Target, HTH cro/C1-type domain-containing protein, from Bacteria: MGEMKLGSRIRELREQMGLSQAQLASHAHVSQGYLCQLEREEVKNPSAAILLRLASSLYVDPHELLDAAGYTPVRSVSRKGGNNYEAKVDPDLLKFLADLSQEQQRYILLLLESMEQRLDTLPKR
Starting binder, a 64-residue minibinder: SPMSYEELLKKLEELLEQLQKIMQKMAEAVRNGEKLSDEEYRDAAEAIIAIAEAIFRVLDKLEQ

Backbone model:
Amino acid sequence: MGEMKLGSRIRELREQMGLSQAQLASHAHVSQGYLCQLEREEVKNPSAAILLRLASSLYVDPHELLDAAGYTPVRSVSRKGGNNYEAKVDPDLLKFLADLSQEQQRYILLLLESMEQRLDTLPKR
Amino acid sequence: SPMSYEELLKKLEELLEQLQKIMQKMAEAVRNGEKLSDEEYRDAAEAIIAIAEAIFRVLDKLEQ
């Protein structure tokens, strides 16, 4: 029960909705071939944009699919006062990433995560 | 001449504000259903990356 692989979860949700791979791929604006590979666990670094479109088409919380694919929650960082910084989850940023290349999506997510970690370690004085 | 520690902190704050503003603008555009051009998406993504990398350069200096 703990870890369901991303592809198996997508297939399960698609089948629960009675959709063929072709129908889901059309609704999510992805190639049927890519969806087939994704469901067979043959995609190493699935695009966050594709996962967001699939989550929308499958009516699931996009963080379910992103977490299964190994993405960390996307956060925006703001200053509260002094040297204190706050990171908040921003699900609408993930929707913006939907049309970016897979490499840009991963790079932006890594930059934002690394930035949050470094800000947390910055000496306050 | 090199920036002082205080000047670096002020620059960090400015860059964080710029990053927050562009991410909020993009999230708002998506939430409102605005149809952005391919160029607008590319420009926003490139801006986010550039600002984040500038933040890392400031952090590198602050940590020295």
């Amino acid at each position: 029960m703990g870890e369901m692989k991303l592809g198996s979860r997508i297939r399960e949700l698609r089948e629960q909705m009675g959709l063929s791979q072709a129908q889901l791929a059309s609704h999510a604006h992805v190639s049927q071939g890519y969806l087939c590979q994704l469901e067979r666990e043959e995609v190493k670094n699935p695009s966050a944009a594709i996962l967001l479109r699939l989550a929308s088409s499958l009516y699931v919380d996009p963080h379910e699919l992103l977490d299964a694919a190994g993405y960390t929650p996307v956060r925006s960082v703001s200053r509260k006062g002094g040297n204190n910084y706050e990171a908040k989850v921003d699900p609408d940023l993930l929707k913006f990433l939907a049309d970016l290349s897979q490499e840009q999506q991963r790079y932006i997510l890594l930059l934002l995560e690394s930035m949050e970690q470094r800000l947390d370690t910055l000496p306050k004085r | 001449s090199p920036m002082s520690y205080e000047e670096l902190l002020k620059k960090l704050e400015e860059l964080l504000e710029q990053l927050q503003k562009i991410m909020q603008k993009m999230a708002e555009a998506v939430r409102n259903g605005e149809k952005l051009s391919d160029e607008e998406y590319r420009d926003a993504a490139e801006a986010i990356i550039a600002i984040a990398e500038a933040i890392f350069r400031v952090l590198d200096k602050l940590e020295q």

Every structure and every effect described here was computed by a structure prediction model; none was measured, and no binding data exist for these designs.

## Trial 1: E63P

The first substitution was E63P, near the end of the binder's helix 2. In the starting design, E63 formed a salt bridge with the target's R118. The change is predicted to be damaging, and the starting design remained the best design so far. The model could not place the variant reliably, so its contacts cannot be described. A likely reason is that proline offers R118 neither a charge nor a hydrogen-bonding side chain.

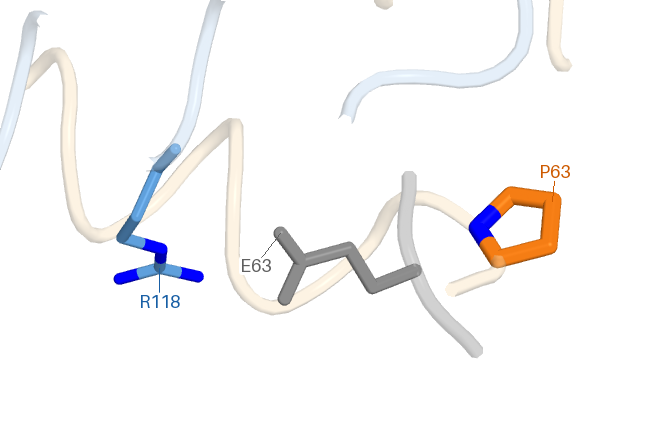
E63P beside the target's R118, with the old side chain in gray, the new one in orange and the target in blue, laid onto the earlier design's pose. Throughout, dashed lines are the polar contacts of just the one model drawn; the text follows the consensus of the predictions, so the two can differ.

## Trial 2: L9V and A45Q

This trial paired L9V in helix 1 with A45Q in helix 2. L9 had no lasting contact with the target, whereas A45 rested against the target's L100. Together the substitutions are computed to be unfavorable, and neither was kept. No trustworthy pose came back to show what replaced the old contacts. Glutamine is larger and more polar than alanine, which may suit the greasy surface of L100 poorly, but the pair was not separated.

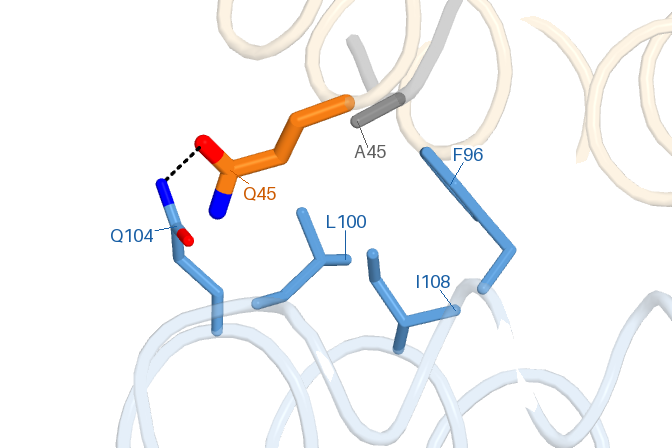
A45Q, with the target's F96, L100, Q104 and I108.

## Trial 3: Y5E and A27N

Both substitutions fell in helix 1: Y5E near its start and A27N further along. Y5 made only glancing contact with the target's P123, while A27 sat against the target's D92. Predicted affinity is lower for the double variant, so the best design so far was unchanged. Its pose was too uncertain to read. Asparagine is bulkier than alanine and may have crowded the spot beside D92, though Y5E could equally be responsible.

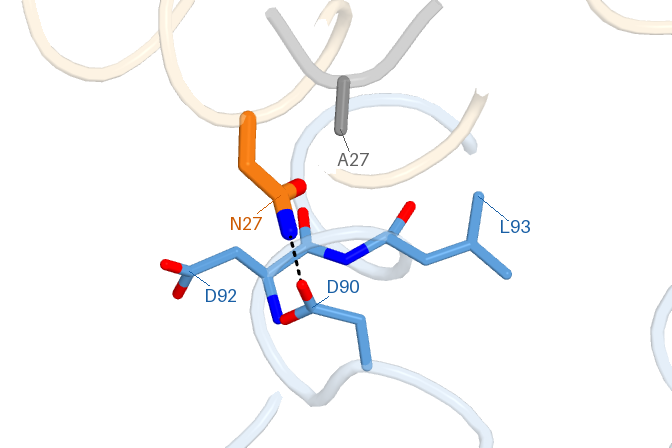
A27N, with the target's D90, D92 and L93.

## Trial 4: M23Y, I49M and E63Y

Three substitutions were combined: M23Y in helix 1, and I49M and E63Y in helix 2. M23 touched the target's S76, L93 and L112; I49 lay against its Y107, I108 and L111; E63 held the salt bridge with R118. The combination is predicted to diminish binding and was dropped. The model again settled on no dependable arrangement. One possible factor is the polar hydroxyl that M23Y brings toward L93 and L112, but nothing here isolates it.

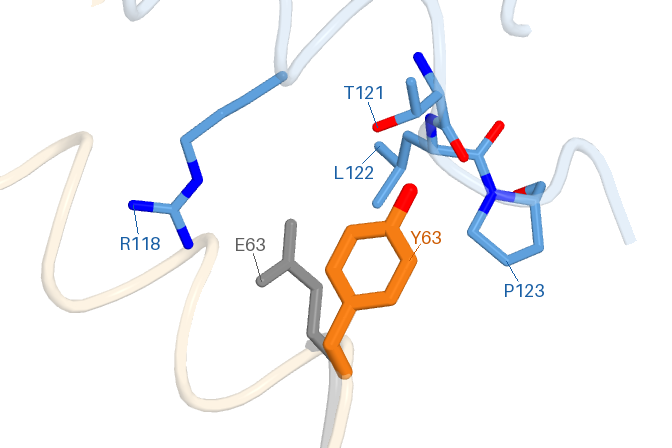
E63Y laid onto the earlier design's pose, with the target's R118, T121, L122 and P123.

## Trial 5: K10D and F56L

K10D reversed a charge in helix 1, and F56L trimmed an aromatic residue in helix 2. K10 had no lasting target contact; F56 covered the target's L111, S114, M115 and R118. The pair is predicted to be advantageous, and both substitutions were carried forward. D10 now formed a salt bridge with the target's R125, as did the binder's E6 and E13, and L9 also came to rest on R125. L56 kept its neighbors except L111, and I48 lost F96. The likely gain is opposite charge facing R125, although the share due to F56L is unknown.

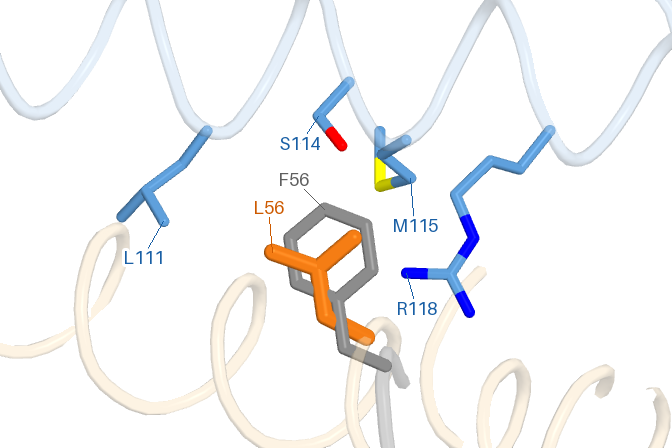
F56L, with the target's L111, S114, M115 and R118.

## Trial 6: D10S, Q20V and I49F

The next set was D10S and Q20V in helix 1, with I49F in helix 2. D10 held its new salt bridge with the target's R125, Q20 touched S76, and I49 still lay against Y107, I108 and L111. The three together are predicted to be strongly damaging, and the best design so far stood. No reliable pose was available for comparison. Serine has no charge with which to pair with R125, which may have contributed, but the blame cannot be divided.

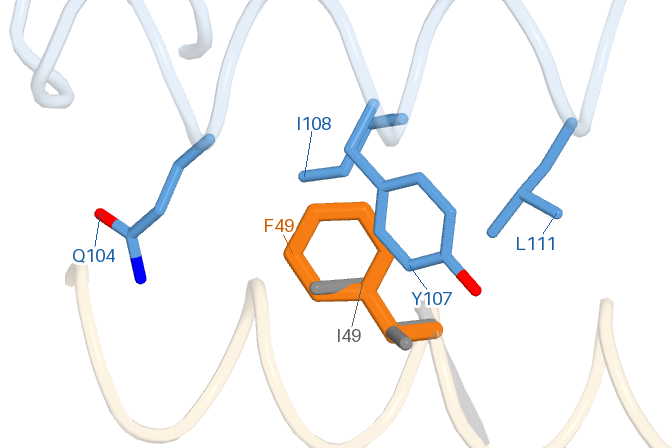
I49F laid onto the earlier design's pose, with the target's Q104, Y107, I108 and L111.

## Trial 7: E6D and Y41K

E6D shortened an acidic side chain in helix 1, and Y41K replaced an aromatic residue with a basic one at the start of helix 2. E6 had a salt bridge with the target's R125; Y41 touched F96 and D99 and hydrogen-bonded to D99. This pair is computed to be favorable, and both changes joined the best design so far. The backbone of D6 now hydrogen-bonded to R125 in place of the salt bridge. K41 stayed against F96 and formed a salt bridge with D99, while L36 gained contact with F96. Lysine's positive charge suits acidic D99, a plausible source of the gain, though E6D came with it.

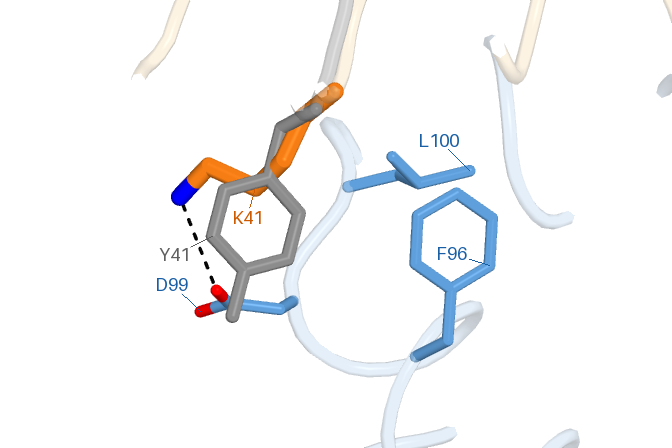
Y41K, with the target's F96, D99 and L100.

## Trial 8: L9F, A27E and V30I

All three substitutions lay in helix 1. L9 rested on the target's R125, A27 on D92 and L93, and V30 on D92, K95 and F96. As a group, L9F, A27E and V30I are predicted to be damaging, and none was retained. F9 reached L122 as well as R125, but I30 kept only F96, and I48 lost I108. E27 ended up near the target's D90, where two negative charges would be expected to repel; that is the clearest suspect, not a proven cause.

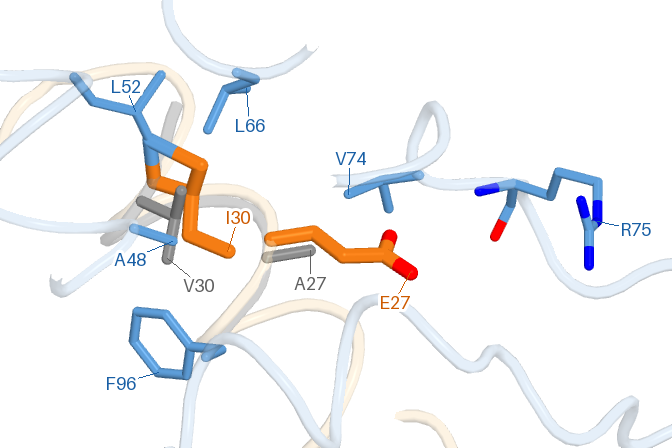
V30I and A27E, with the old binder laid onto the new pose and the target's A48, L52, L66, V74, R75 and F96.

## Trial 9: A52Y

A52Y was tested alone in the middle of helix 2, where A52 sat against the target's L111. Predicted affinity is far lower, so alanine was restored. The model offered no pose firm enough to show where the tyrosine went. Its much greater bulk probably does not fit where a small alanine had met L111.

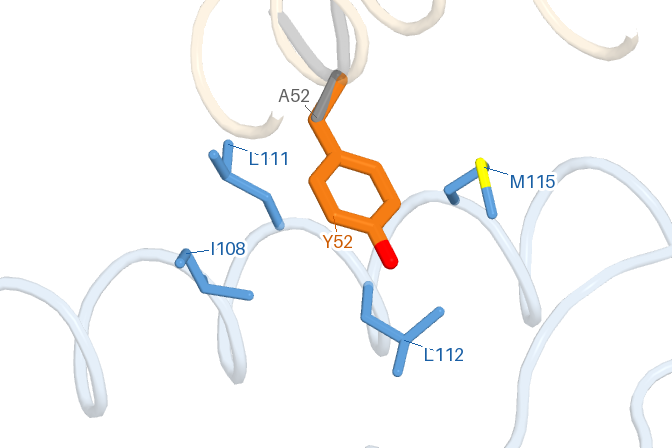
A52Y, with the target's I108, L111, L112 and M115.

## Trial 10: I49N

I49N was also a single substitution in helix 2. I49 lay against three target residues, Y107, I108 and L111. The change is predicted to diminish binding greatly, and I49 was kept. N49 still touched Y107 and L111 but lost I108, while M23 gained L112. Here the effect belongs to one position: a polar side chain had replaced a greasy one on a largely nonpolar surface, which probably explains the loss.

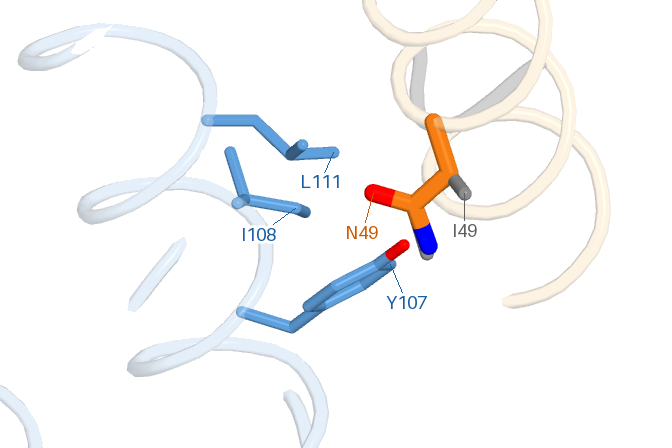
I49N, with the target's Y107, I108 and L111.

## Trial 11: Y5M and D60Q

Y5M changed the start of helix 1, and D60Q a residue near the end of helix 2. Y5 only grazed the target's P123, whereas D60 formed a salt bridge with R118. The pair is computed to be unfavorable, leaving the best design so far in place. M5 found no lasting partner, Q60 made only slight contact with R118, and the backbone hydrogen bond from D6 to R125 disappeared. Glutamine is uncharged and cannot form the salt bridge, a likely but unisolated part of the cost.

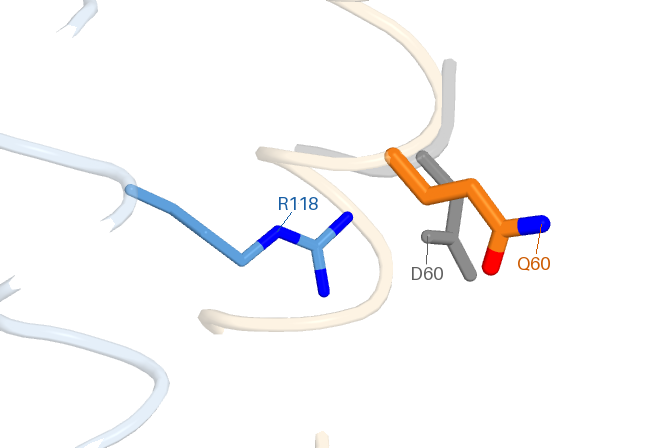
D60Q, with the target's R118.

## Trial 12: R42N

R42N stood alone, near the start of helix 2, where R42 had no lasting contact with the target. The substitution is predicted to be advantageous and was carried forward. N42 hydrogen-bonded to the target's Q104, and M23 gained L112, although the D6 backbone hydrogen bond to R125 was lost. The gain probably reflects a polar side chain finding a polar partner.

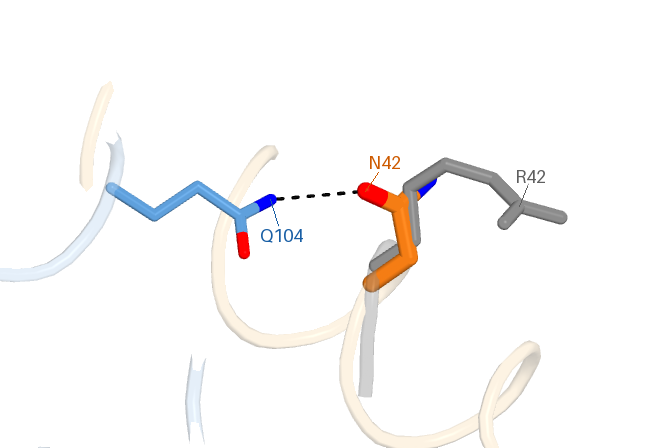
R42N, with the target's Q104.

## Trial 13: Y5K, E13A and E63Q

Y5K and E13A altered helix 1, and E63Q the end of helix 2. Y5 skimmed the target's P123, E13 touched R79 and formed a salt bridge with it, and E63 had its salt bridge with R118. The trio is predicted to be tolerated, with affinity about level, and the best design so far was left as it was. K5 still skimmed P123, and A13 moved against the target's A48 and A49. The Q63 side chain hydrogen-bonded to R118, including its backbone, and to T121. Those bonds may have offset the lost charge at position 63.

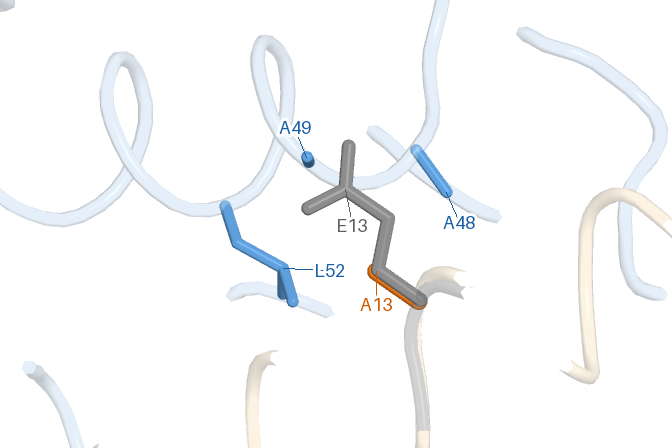
E13A, with the old binder laid onto the new pose and the target's A48, A49 and L52.

## Trial 14: K41R and I49L

Both substitutions were in helix 2. K41 touched the target's F96 and formed a salt bridge with D99; I49 retained Y107, I108 and L111. Together, K41R and I49L are predicted to be severely damaging, and both were discarded. R41 kept F96 but not the salt bridge, L49 lost L111, and E53 lost its contact with Y107. Leucine is as greasy as isoleucine, so side-chain shape may matter at position 49, but the two changes cannot be told apart.

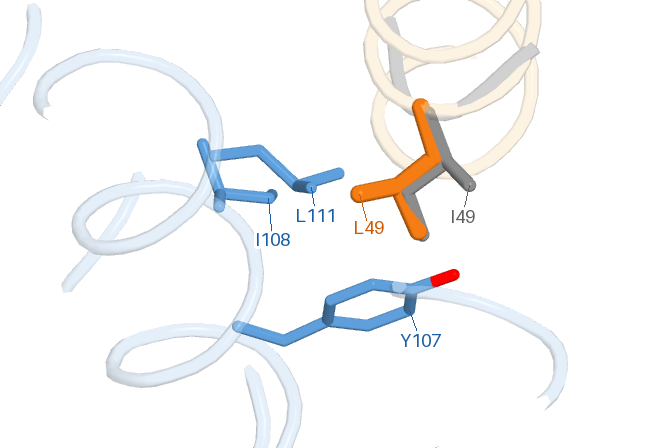
I49L, with the old binder laid onto the new pose and the target's Y107, I108 and L111.

## Trial 15: E13R and L36Q

E13R reversed a charge in helix 1, and L36Q placed a polar residue in the loop between the helices. E13 paired with the target's R79, and L36 lay on F96. Predicted affinity is essentially unchanged, and the best design so far was not replaced. R13 had no lasting target contact, as expected when two positive charges meet, and Q36 only brushed F96. R31 gained contact with D92, while L16 lost Y85. The pairing with R79 may therefore contribute little.

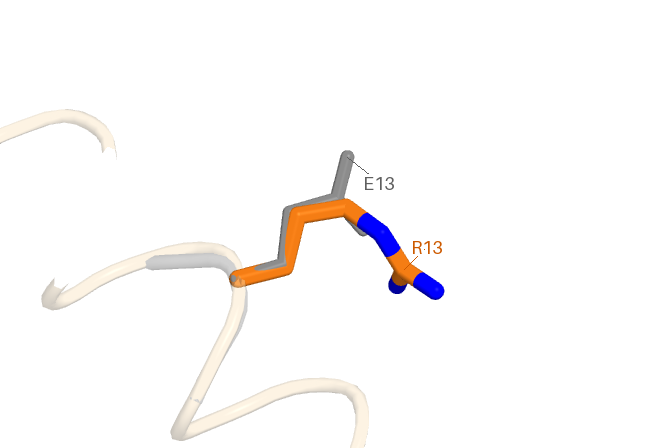
E13R, with the old binder laid onto the new pose and no target residue close enough to be drawn.

## Trial 16: E13A and E53D

E13A returned, now with E53D in helix 2. E13 again paired with the target's R79, while E53 hydrogen-bonded to Y107 and touched both Y107 and L111. This pair is predicted to be damaging and was not kept. A13 settled against A48 and A49, D53 lost its target contacts altogether, and L12 and L16 came away from L119. Aspartate is shorter than glutamate and may not reach Y107, though the trial does not isolate E53D.

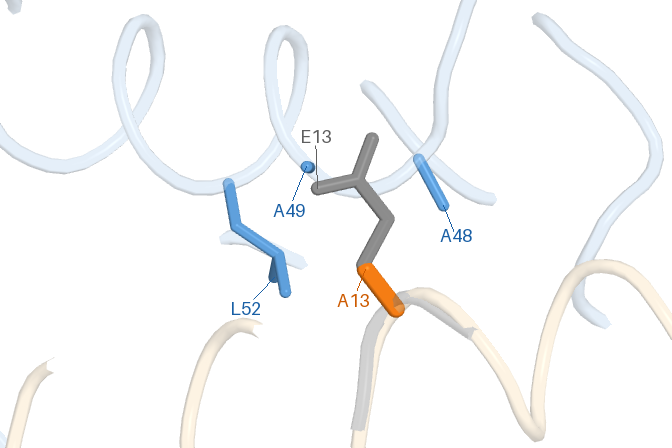
E13A, with the old binder laid onto the new pose and the target's A48, A49 and L52.

## Trial 17: E13L, L16I and M23F

Three helix 1 residues changed together. E13 paired with the target's R79, L16 touched Y85 and L119, and M23 lay against L93 and L112. The combination E13L, L16I and M23F is predicted to diminish binding, so all three were set aside. L13 had no lasting partner and I16 kept only L119, yet F23 added V74 to its contacts. These mixed changes do not clearly explain the result.

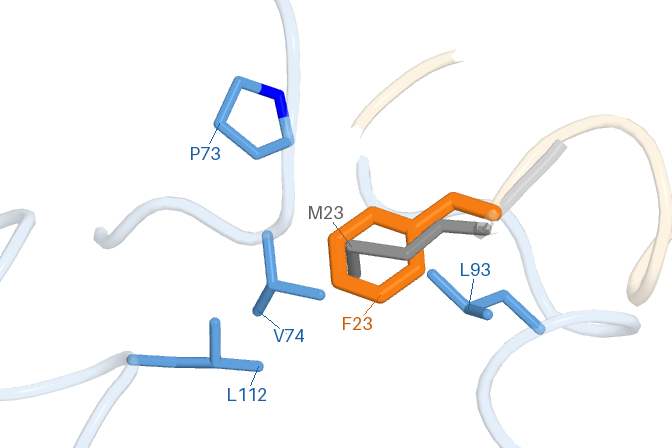
M23F, with the old binder laid onto the new pose and the target's P73, V74, L93 and L112.

## Trial 18: L9F, E46Q and L59I

L9F altered helix 1, while E46Q and L59I altered helix 2. L9 rested on the target's R125, E46 had no lasting contact, and L59 touched R118 and L122. The trio is computed to be favorable, and all three substitutions were carried forward. F9 stayed on R125, Q46 remained without a partner, and I59 added L119. E13 exchanged its salt bridge with R79 for one with R125, and the D6 backbone hydrogen bond to R125 returned. Added nonpolar contact at I59 may have helped, but the credit is shared.

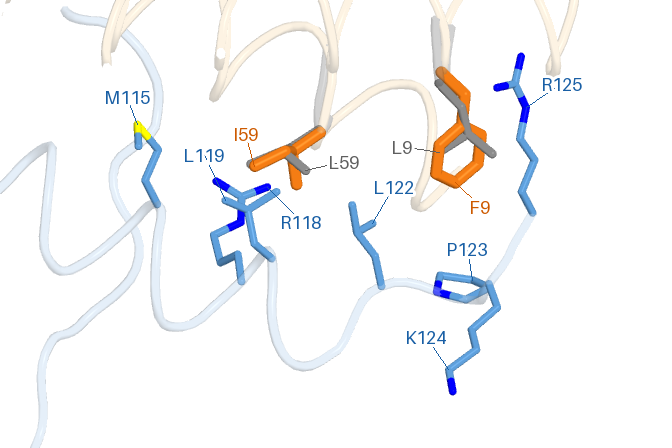
L59I and L9F, with the old binder laid onto the new pose and the target's M115, R118, L119, L122, P123, K124 and R125.

## Trial 19: A27I and R31K

Both substitutions sat late in helix 1. A27 touched the target's D92 and L93, and R31 formed a salt bridge with D92. The pair is predicted to be damaging, and the best design so far held. I27 reached D90 as well as D92 and L93, while K31 still touched D92 but lost the salt bridge. A larger greasy side chain beside two acidic residues is a plausible drawback, not separable from R31K.

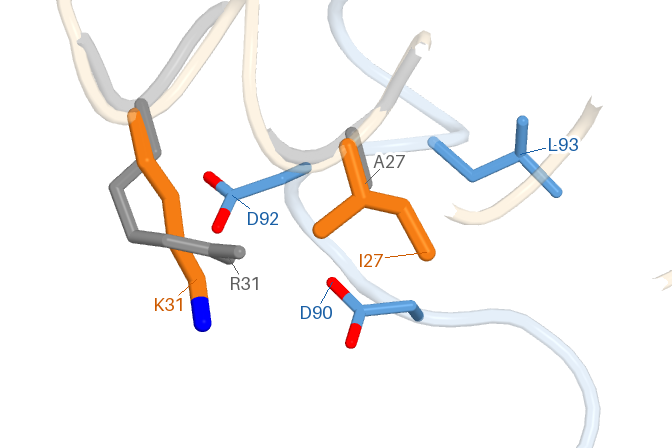
A27I and R31K, with the old binder laid onto the new pose and the target's D90, D92 and L93.

## The final design

The overall best was the design from trial 18, which carries E6D, L9F, K10D, Y41K, R42N, E46Q, F56L and L59I. Its predicted affinity is far higher than that of the starting design.

Final binder: SPMSYDELFDKLEELLEQLQKIMQKMAEAVRNGEKLSDEEKNDAAQAIIAIAEAILRVIDKLEQ

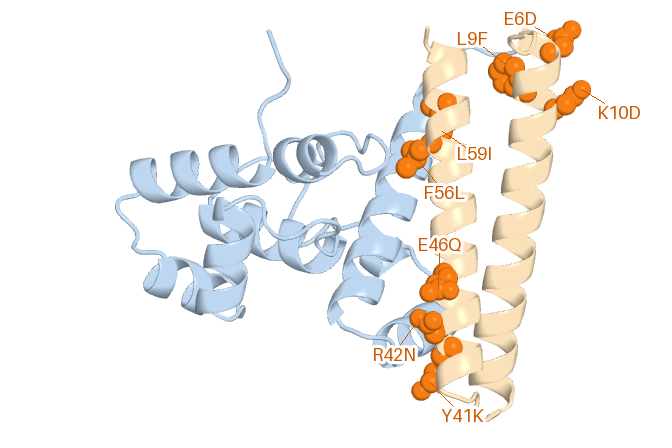
The whole final complex, with the target in pale blue, the binder in pale orange and the side chains that differ from the start as orange spheres.

## What this target wants from a binder

The predictions favor a greasy center in helix 2. I49 meets Y107, I108 and L111; asparagine there was strongly unfavorable alone, and methionine, phenylalanine and leucine appeared only in losing combinations. A52 should stay small, since tyrosine alone was predicted to be very costly. Alanine also looks safest at 45 and 27, though the alternatives there were never tested alone. Toward the end of helix 2, L56 and I59 supply nonpolar contact around M115, L119 and L122.

Charge should complement the target. Acidic residues at 6, 10 and 13 suit R125, and D60 and E63 suit R118. Proline at 63 is best avoided, while glutamine was tolerated in company. E13 looks more flexible: alanine and arginine each appeared in a tolerated combination. On the other side, R31 and K41 answer the acidic D92 and D99, and N42 offers Q104 a hydrogen bond, a gain seen in isolation. E53 is worth keeping for Y107, although its replacement was tested only alongside E13A.

The main things to avoid are polar groups or excess bulk against the Y107, I108 and L111 surface, and negative charge near D90 and D92.